Mutating a nanobody against a universal stress protein

The starting design is a 126-residue nanobody (VHH), and it has no well-defined way of sitting on its target, a universal stress protein from an uncultured delta proteobacterium. All the structures here, and all the judgments about binding, come from computation rather than measurement.

The target sequence is: MKPIKKIICPVDVYDFQPEAAEYALTLANALEAKILVVYVLEPVPPRYIEGYAFRIEAEEKKMLQNAETKMAEVMSHFCSICQDKGEVVVGYAADKILEIAKDRDGDIIVMASHCRSLVCRAVHGSVTNQVLANSNIPVLVVYPEEK

The starting nanobody is: QVQLQESGGGLVMTGGSLRLSCAVSGRTFSNYIIAWFRQAPGKEREFVSGMLWSVGRTYSADSVKDRFTISRDKTKNTVYLQMNSLKPEDTAVYYCAAINLLDGDNVPDPSQYAYWGQGTQVTVSS

Here is the predicted structure of the unmutated complex.
């Protein structure tokens, strides 16, 4: 059994549910592990417009800047003991979470799910379900209380 | 810090093909555009082709878009430039360069790119 030294904690900075991050912090403190908090920002679909062919889309840059600001808010509110700032990465959520876990030598993924019922899971293709289906490392799913 | 290493340059006959490689290493480069530029003797660096690493979206100069193809191998952290139907005017030093999405707004502008490789020579003979 490998020691747990790096925890990958995906969050939604626009609908932040602290319970998964709190479990990740509890584990990190107990295990002397590091946490990488990550938000995956989905890209704007490619478009070709005369004069825009070689420009970085202003919309994507603005979305990335805003997500970085939101991540900083999440980290400042939550992170009296985190040494690293969170990371915003452009990509498709489940695929990118799994890629980051591999590329950063993650030992466990700690993430939230709002789908408690089988009906919710069957109707909504969730990022959490895709991560669970395809992860080669342990996944800890935290189910926040309904609001 | 992003680090870039080109390889695959050489001498090729007109009409031939060559594939350049750019190995990318260092810190996180997911939100980066990785691009190829070239510089012929006595000329300025010019944009050839680029790719947003995280999702594979591509950009190509009109002069090469039907002959050159940019691709990547995520397992090797490598960007490739496949060059087909080579002409003597393609002779140049080819550079790999990188820019973070947040730091630039014009993919072909070499002055916006923060990280550069050392270059690899491509020579196309008659």
């Amino acid at each position: 059994m490998k020691p747990i030294k790096k925890i990958i904690c995906p969050v939604d900075v626009y609908d932040f549910q602290p319970e998964a991050a709190e479990y990740a912090l509890t584990l990190a403190n107990a295990l002397e592990a590091k946490i990488l908090v990550v938000y995956v920002l989905e890209p704007v679909p490619p478009r070709y417009i005369e004069g825009y062919a070689f420009r970085i889309e202003a919309e994507e840059k603005k979305m990335l800047q805003n997500a970085e600001t939101k991540m900083a808010e999440v980290m400042s509110h939550f992170c009296s003991i985190c040494q690293d700032k969170g990371e915003v990465v452009v990509g498709y959520a489940a695929d990118k979470i799994l890629e980051i876990a591999k590329d950063r030598d993650g030992d466990i993924i700690v993430m939230a799910s709002h789908c408690r019922s089988l009906v919710c899971r069957a109707v909504h293709g969730s990022v959490t379900n895709q991560v669970l289906a395809n992860s080669n490392i342990p996944v800890l799913v935290v189910y926040p209380e309904e609001k | 810090q992003v680090q870039l290493q080109e390889s695959g340059g050489g001498l090729v006959m007109t009409g031939g093909s060559l594939r350049l490689s750019c190995a990318v290493s260092g810190r996180t480069f997911s939100n980066y555009i990785i691009a190829w530029f070239r510089q012929a003797p006595g000329k300025e660096r010019e944009f050839v082709s680029g790719m947003l690493w995280s999702v594979g979206r591509t950009y190509s100069a009109d002069s090469v878009k039907d002959r050159f193809t940019i691709s990547r191998d995520k397992t090797k952290n490598t960007v490739y430039l496949q060059m087909n139907s080579l002409k003597p005017e393609d002779t140049a030093v080819y550079y790999c360069a990188a820019i973070n999405l947040l730091d630039g707004d014009n993919v072909p502008d070499p002055s916006q790119y923060a990280y550069w490789g050392q270059g690899t020579q491509v020579t196309v003979s008659s």

Residues are numbered sequentially along each chain, without an antibody numbering scheme. Mutations are always in the nanobody.

The first step, Gly104Leu in CDR3, yields a binder predicted to grip the target more firmly than the starting design. There is now a credible pose, with Leu104 against the target's helical Ile56 and its backbone hydrogen bonding to target Lys61. Leucine offers a hydrophobic surface and restricts backbone freedom, and either could help settle the loop. We keep it.

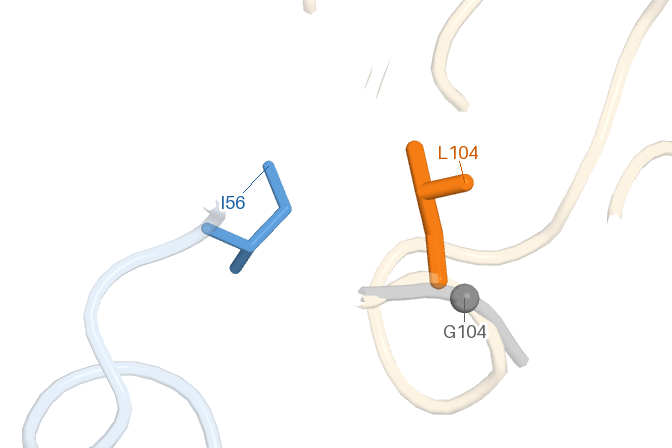
Gly104Leu beside target Ile56, with the old side chain in gray, the new one in orange and target residues in blue. Each close-up shows one of several predicted models, with close polar atoms joined by dashes; a bond that most other predictions lack is treated as absent in the text.

With Leu102Gly and Val107Met, both in CDR3, predicted binding falls far behind the best design so far. Leu102 had lain against target Lys61, Leu64 and Gln65, while Val107 met target Phe54 and Ile56 and made a backbone-to-backbone hydrogen bond with the former. The variant has no reliable pose. Stripping away the leucine side chain could be responsible, but so could the longer methionine.

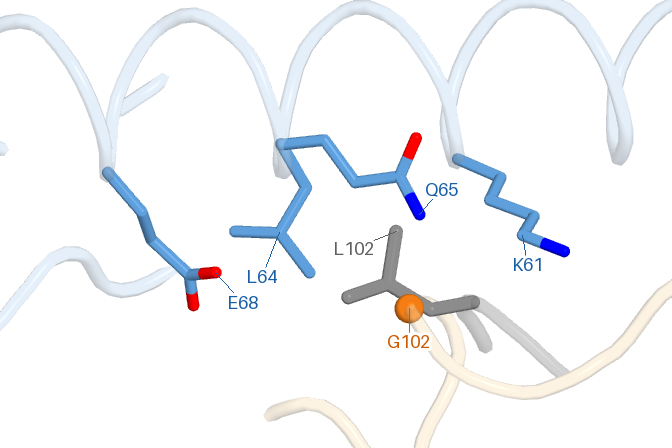
Leu102Gly with target Lys61, Leu64, Gln65 and Glu68.

With Leu101Tyr in CDR3, the model plausibly binds worse than the best design so far. The leucine rested on target Ile56 and Glu60; the tyrosine hydrogen bonds to Glu60 and leans on it and Lys61. Elsewhere, binder Arg57 and Asp105 lose hydrogen bonds to the target backbone, and binder Tyr59 leaves target Phe54. The ring seems to gain its bond at its neighbours' expense.

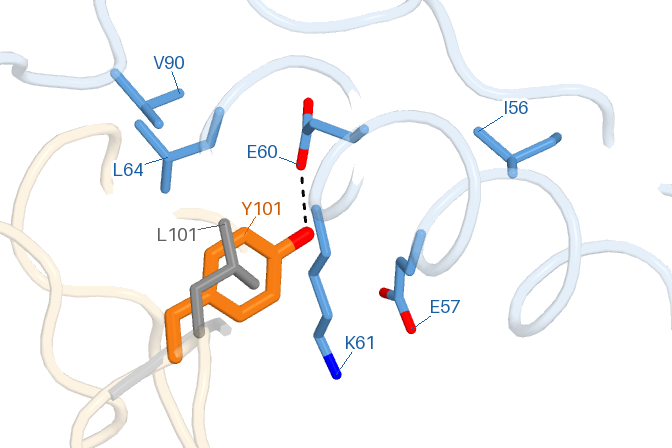
Leu101Tyr among target Ile56, Glu57, Glu60, Lys61, Leu64 and Val90.

According to the prediction, Ser30Met with Asn31Val in CDR1 makes the binder much worse at holding the target than the best design so far. No dependable pose remains. Ser30 only grazed target Val89 and Arg104, but Asn31 hydrogen bonded to the backbone of target Val88 and Val90, in a strand. Valine's side chain cannot do that, which makes it the likelier culprit, though the methionine is not cleared.

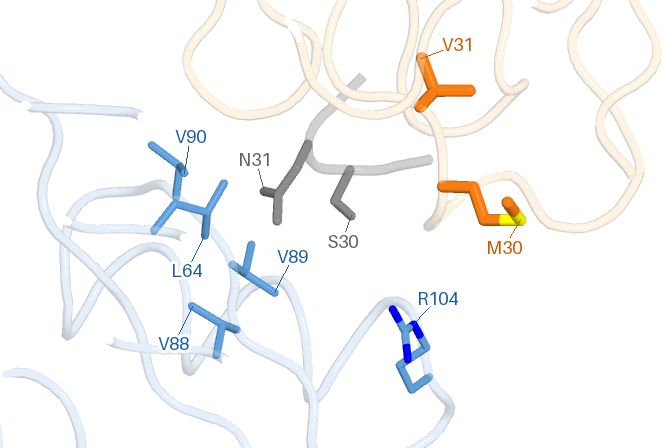
Asn31Val and Ser30Met laid onto the earlier pose, near target Leu64, Val88, Val89, Val90 and Arg104.

In the presence of Ser30Asp in CDR1 and Val55Ile in CDR2, computed binding appears greatly enhanced over the best design so far. Where serine made glancing contact, Asp30 sits against target Val89 and forms a salt bridge with target Arg104, despite the nearby negative charge of target Glu99. Position 55 shifts from target Val90 to Pro43 and Tyr92.

The interface also adjusts further away. Binder Tyr59 and Val107 engage target Glu57, while several contacts go, including Tyr59's with target Phe54. The salt bridge is an attractive explanation, but the gain belongs to the pair, and both are carried forward.

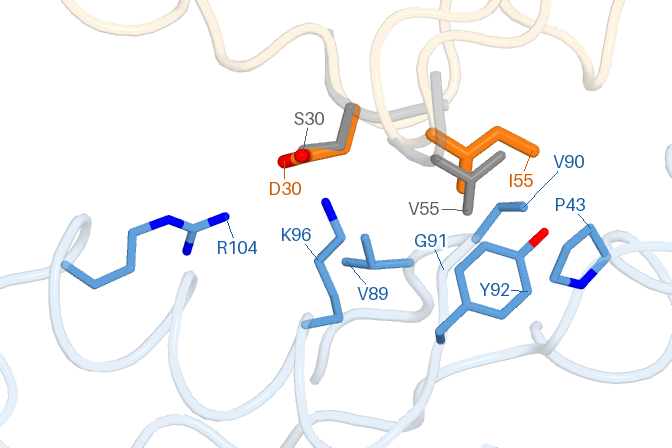
Val55Ile and Ser30Asp with target Pro43, Val89, Val90, Tyr92 and Arg104.

The variant with Asn100Ser and Pro108Tyr, both in CDR3, looks in the model like a better binder than the best design so far. Position 100 makes no lasting target contact before or after. Pro108 made none either, but Tyr108 reaches the target's helical Ala53, whose small side chain leaves room for a ring. Binder Leu104 now meets target Glu57, and Asp30 is no longer close to target Glu99. The added packing may matter, as may a change in loop shape, and we keep both mutations.

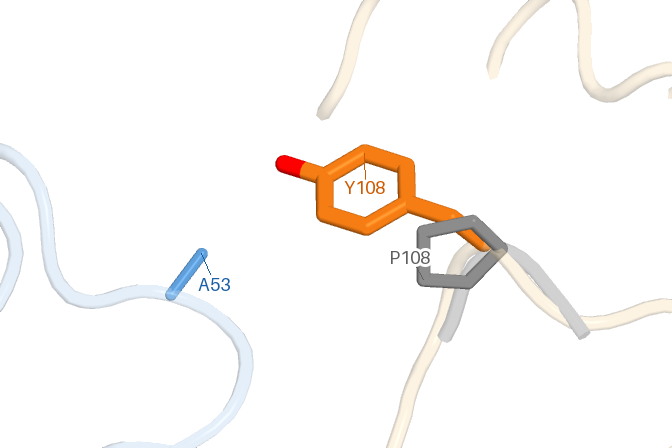
Pro108Tyr beside target Ala53.

Arg57Ser in CDR2 yields a binder expected to grip far less firmly than the best design so far. The arginine formed salt bridges with target Glu57 and Glu60, on the same face of a helix, and without it the pose becomes uncertain. Serine has neither the reach nor the charge for this acidic patch, which probably explains the loss.

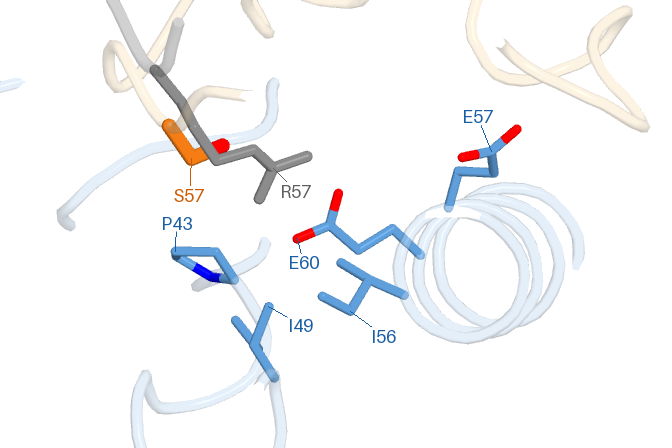
Arg57Ser with target Pro43, Ile49, Ile56, Glu57 and Glu60.

With Asn31Phe in CDR1 and Asp105Leu in CDR3, predicted binding trails the best design so far by a wide margin. Asn31 had touched target Leu64 as well as bonding to the strand, and Asp105 had a salt bridge with target Lys61. Neither hydrophobic replacement can supply those polar interactions, and no convincing pose emerges. This is a second failure involving Asn31, again with a companion mutation.

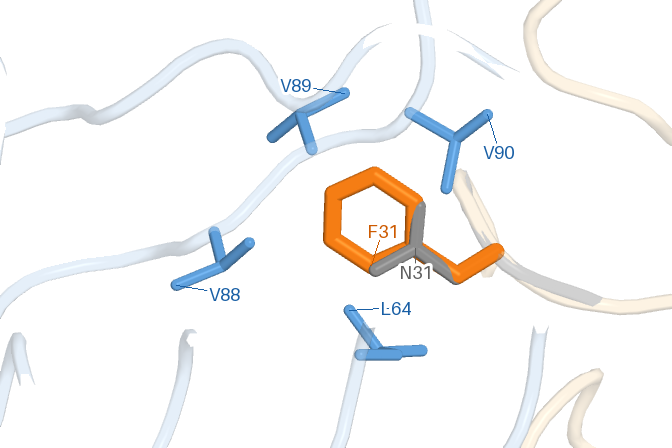
Asn31Phe laid onto the earlier pose, near target Leu64, Val88, Val89 and Val90.

With Leu101Phe in CDR3, the model plausibly binds much worse than the best design so far. By now the leucine only brushes target Glu60, Lys61, Leu64 and Val90. Phenylalanine presses against Glu57, Glu60 and Lys61, and binder Leu104 loses Glu57, although binder Ile55 and Leu102 gain contacts. As with tyrosine, a ring seems to crowd this charged helix face, but the contacts do not fully explain so large a drop.

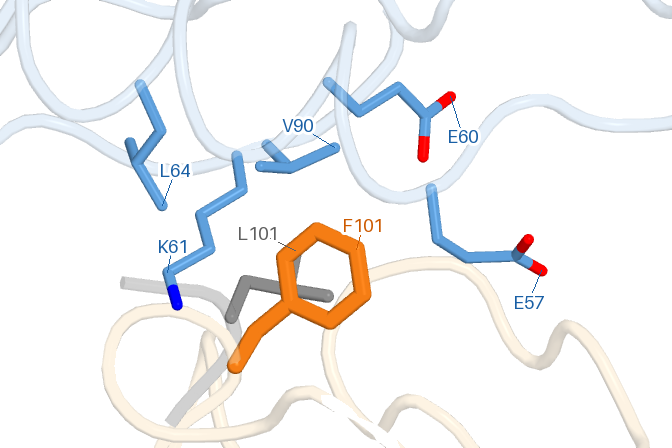
Leu101Phe among target Glu57, Glu60, Lys61, Leu64 and Val90.

The calculation has Ser54Trp in CDR2 making the binder far worse at holding the target than the best design so far. Ser54 hydrogen bonded to the backbone of target Val90, and its own backbone bonded to target Lys96. With tryptophan there is no trustworthy pose. A serine so close to the target's main chain probably leaves no space for an indole.

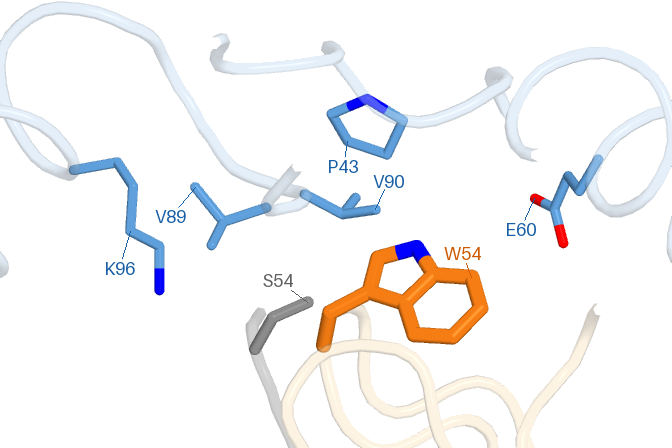
Ser54Trp with target Pro43, Glu60, Val89, Val90 and Lys96.

In the presence of Ile55Leu and Tyr59Trp, both in CDR2, modelled binding appears sharply diminished relative to the best design so far. Ile55 touched target Pro43, and leucine adds Val90, Gly91 and Tyr92. Trp59 preserves the tyrosine's packing and hydrogen bond with target Glu57 but gives up Ala53, and binder Leu104 comes off Glu57. Those losses may contribute, though we cannot apportion the blame. Touching more of the target evidently does not guarantee a better prediction.

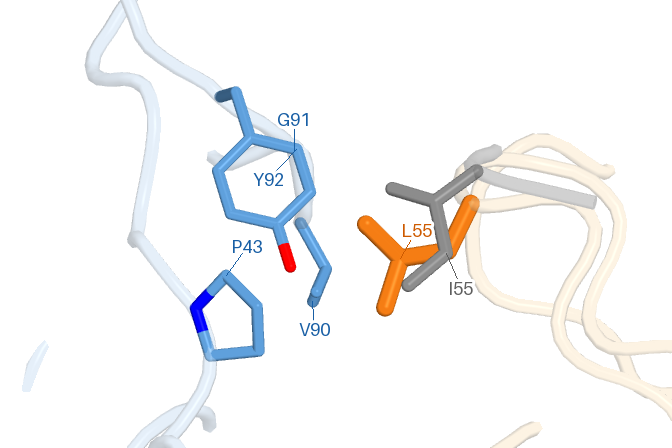
Ile55Leu beside target Pro43, Val90, Gly91 and Tyr92.

The variant with Tyr59Leu in CDR2 and Asp105Lys in CDR3 looks computationally like a far worse binder than the best design so far. Leu59 loses the tyrosine's hold on target Glu57 and scarcely reaches Ala53. Lys105 replaces the salt bridge to target Lys61 with a like charge that only skims Lys61 and Phe54, and binder Asp30 is again near target Glu99. Either mutation could be costly.

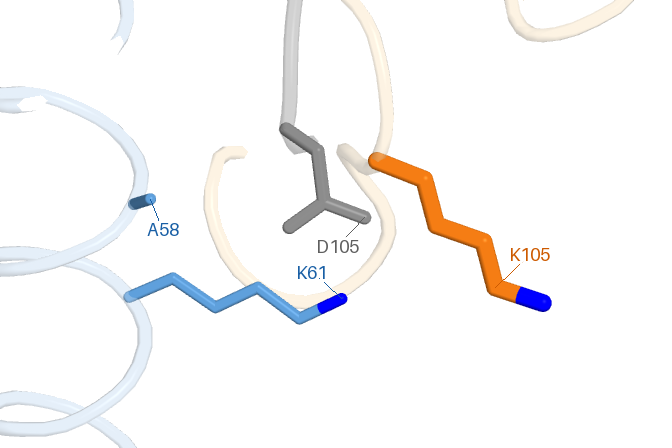
Asp105Lys near target Ala58 and Lys61.

Asp105Gly in CDR3 yields a binder predicted to grip about as firmly as the best design so far. The salt bridge to target Lys61 disappears, the glycine just grazes target Phe54, and binder Ile55 picks up target Val90. So the bridge looks dispensable, and its loss alone is unlikely to explain the failed pairs involving this position, although leucine or lysine could bring problems of their own. With nothing gained, Asp105 stays.

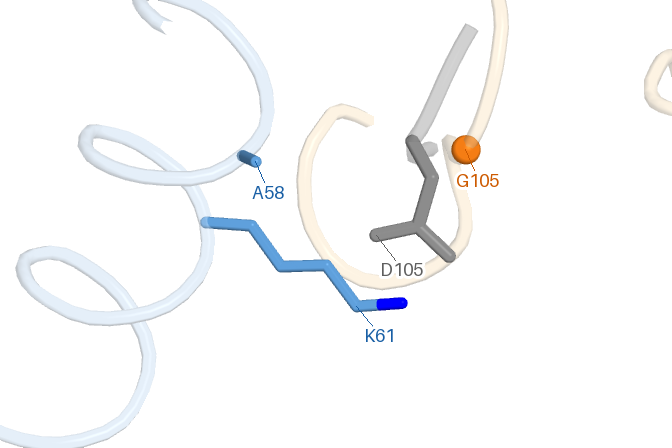
Asp105Gly near target Ala58 and Lys61.

With Tyr59Phe in CDR2 and Asp103Arg in CDR3, computed binding lags far behind the best design so far. Phe59 still lies on target Ala53 but, lacking the hydroxyl, loses the hydrogen bond to Glu57, along with the packing there. Binder Leu101 moves against the helix. Position 103 makes only marginal contact with target Lys61 before and after, yet now carries the same charge as that lysine. The missing hydroxyl and the reversed charge are both suspects.

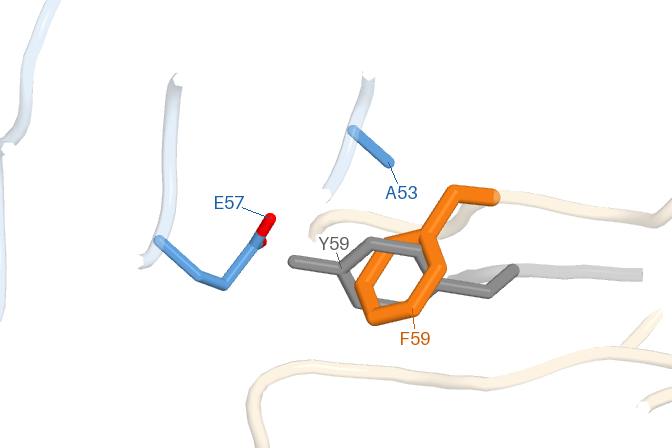
Tyr59Phe beside target Ala53 and Glu57.

With Ser54Tyr in CDR2, the model plausibly binds far worse than the best design so far. The pose that held the serine against target Val90 and Lys96 is no longer supported. Tyrosine has a hydroxyl too, but it sits at the far end of a bulky ring, presumably out of place for the serine's bond.

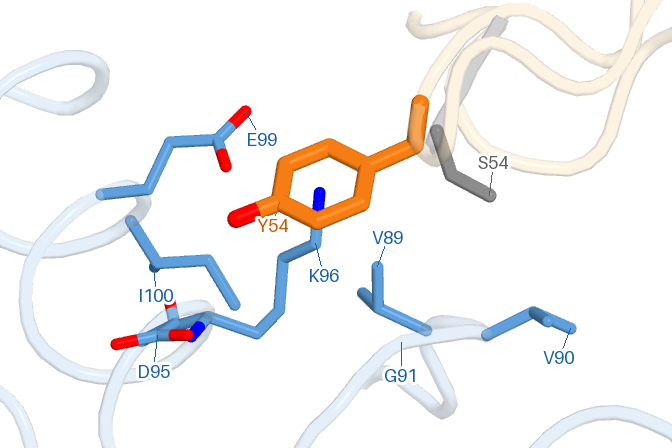
Ser54Tyr laid onto the earlier pose, near target Val89, Val90, Gly91, Lys96 and Glu99.

By the prediction, Tyr59Pro in CDR2 with Leu104Phe in CDR3 leaves the binder worse at holding the target than the best design so far. Pro59 trades target Ala53 and Glu57 for Phe54. Phe104 stays on Glu57, as leucine did, and adds a backbone hydrogen bond to target Lys61. Meanwhile binder Asp30 switches its salt bridge from target Arg104 to Lys96 and comes close to Glu99. That distant change suggests the whole nanobody has shifted, though we cannot say which mutation moves it.

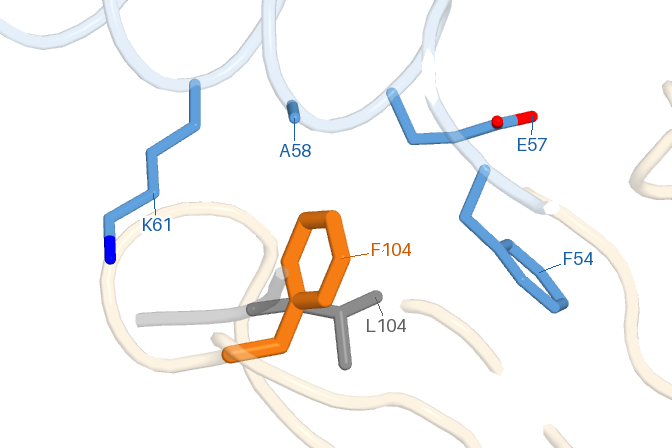
Leu104Phe with target Phe54, Glu57, Ala58 and Lys61.

In the presence of Ser54Arg in CDR2 and Leu101Asn in CDR3, predicted binding appears greatly diminished against the best design so far, and the pose is left unresolved. Arginine puts bulk and positive charge where serine met target Val90 and Lys96, while asparagine replaces the leucine that lightly touched the helix. The other substitutions at 54 suggest arginine could be enough, but it is not tested alone.

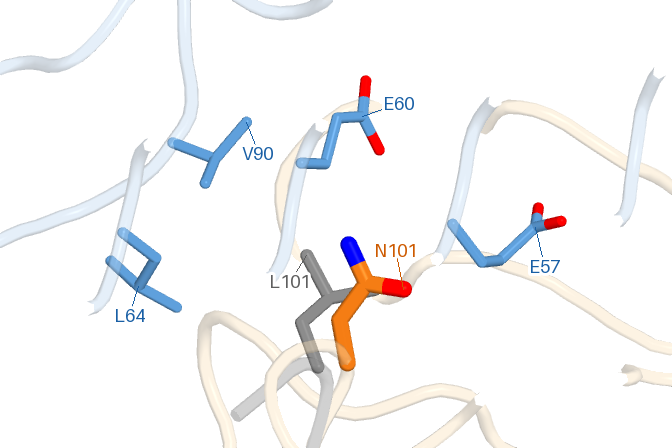
Leu101Asn laid onto the earlier pose, near target Glu57, Glu60, Leu64 and Val90.

The Ser54Leu variant in CDR2 looks in the model like a much worse binder than the best design so far. Once again no clear pose survives. Leucine is neither aromatic nor charged, so the common thread is probably a side chain too large to take over the serine's close hydrogen bond to target Val90.

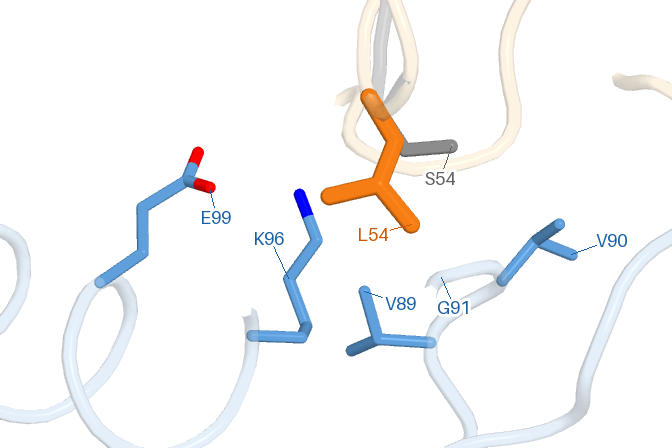
Ser54Leu laid onto the earlier pose, near target Val89, Val90, Gly91, Lys96 and Glu99.

The best design overall carries Ser30Asp, Val55Ile, Asn100Ser, Gly104Leu and Pro108Tyr. It has a confidently modelled interface and is predicted to bind far better than the start.

Its sequence is: QVQLQESGGGLVMTGGSLRLSCAVSGRTFDNYIIAWFRQAPGKEREFVSGMLWSIGRTYSADSVKDRFTISRDKTKNTVYLQMNSLKPEDTAVYYCAAISLLDLDNVYDPSQYAYWGQGTQVTVSS

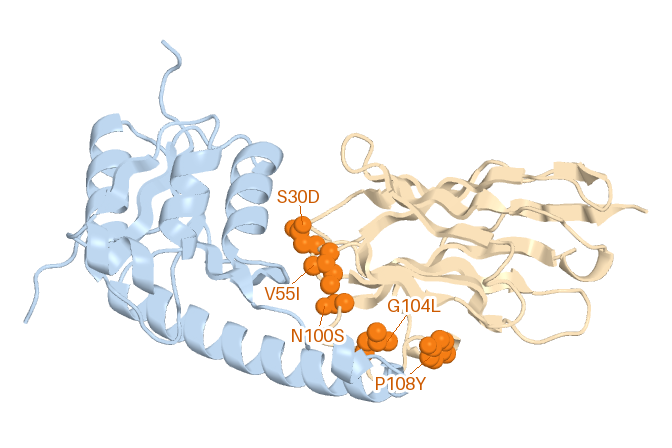
The final complex, with the target in pale blue, the binder in pale orange and the side chains that differ from the start as orange spheres.

Along the target's Val88 to Val90 strand, the predictions favor compact polar side chains that hydrogen bond to the backbone: the binder's Ser54 and, on less direct evidence, Asn31. Around them, binder Ile55 rests on target Pro43, framework Lys74 pairs with target Glu99, and Asp30 pairs with target Arg104, at the price of lying near target Glu87.

On the helical surface, they favor a long, positive side chain at binder position 57 for target Glu57 and Glu60. Tyr59 offers both a ring for Ala53 and a hydroxyl for Glu57, and every variant replacing it fares worse, though always with a second mutation. CDR3 supplies packing, with Leu102 on target Leu64 and Gln65, Leu104 and Val107 on Glu57, and Tyr108 on Ala53, while the Asp105 salt bridge seems optional. The predictions argue most clearly against enlarging the binder's Ser54, putting an aromatic ring at 101, or giving up the reach and charge of Arg57.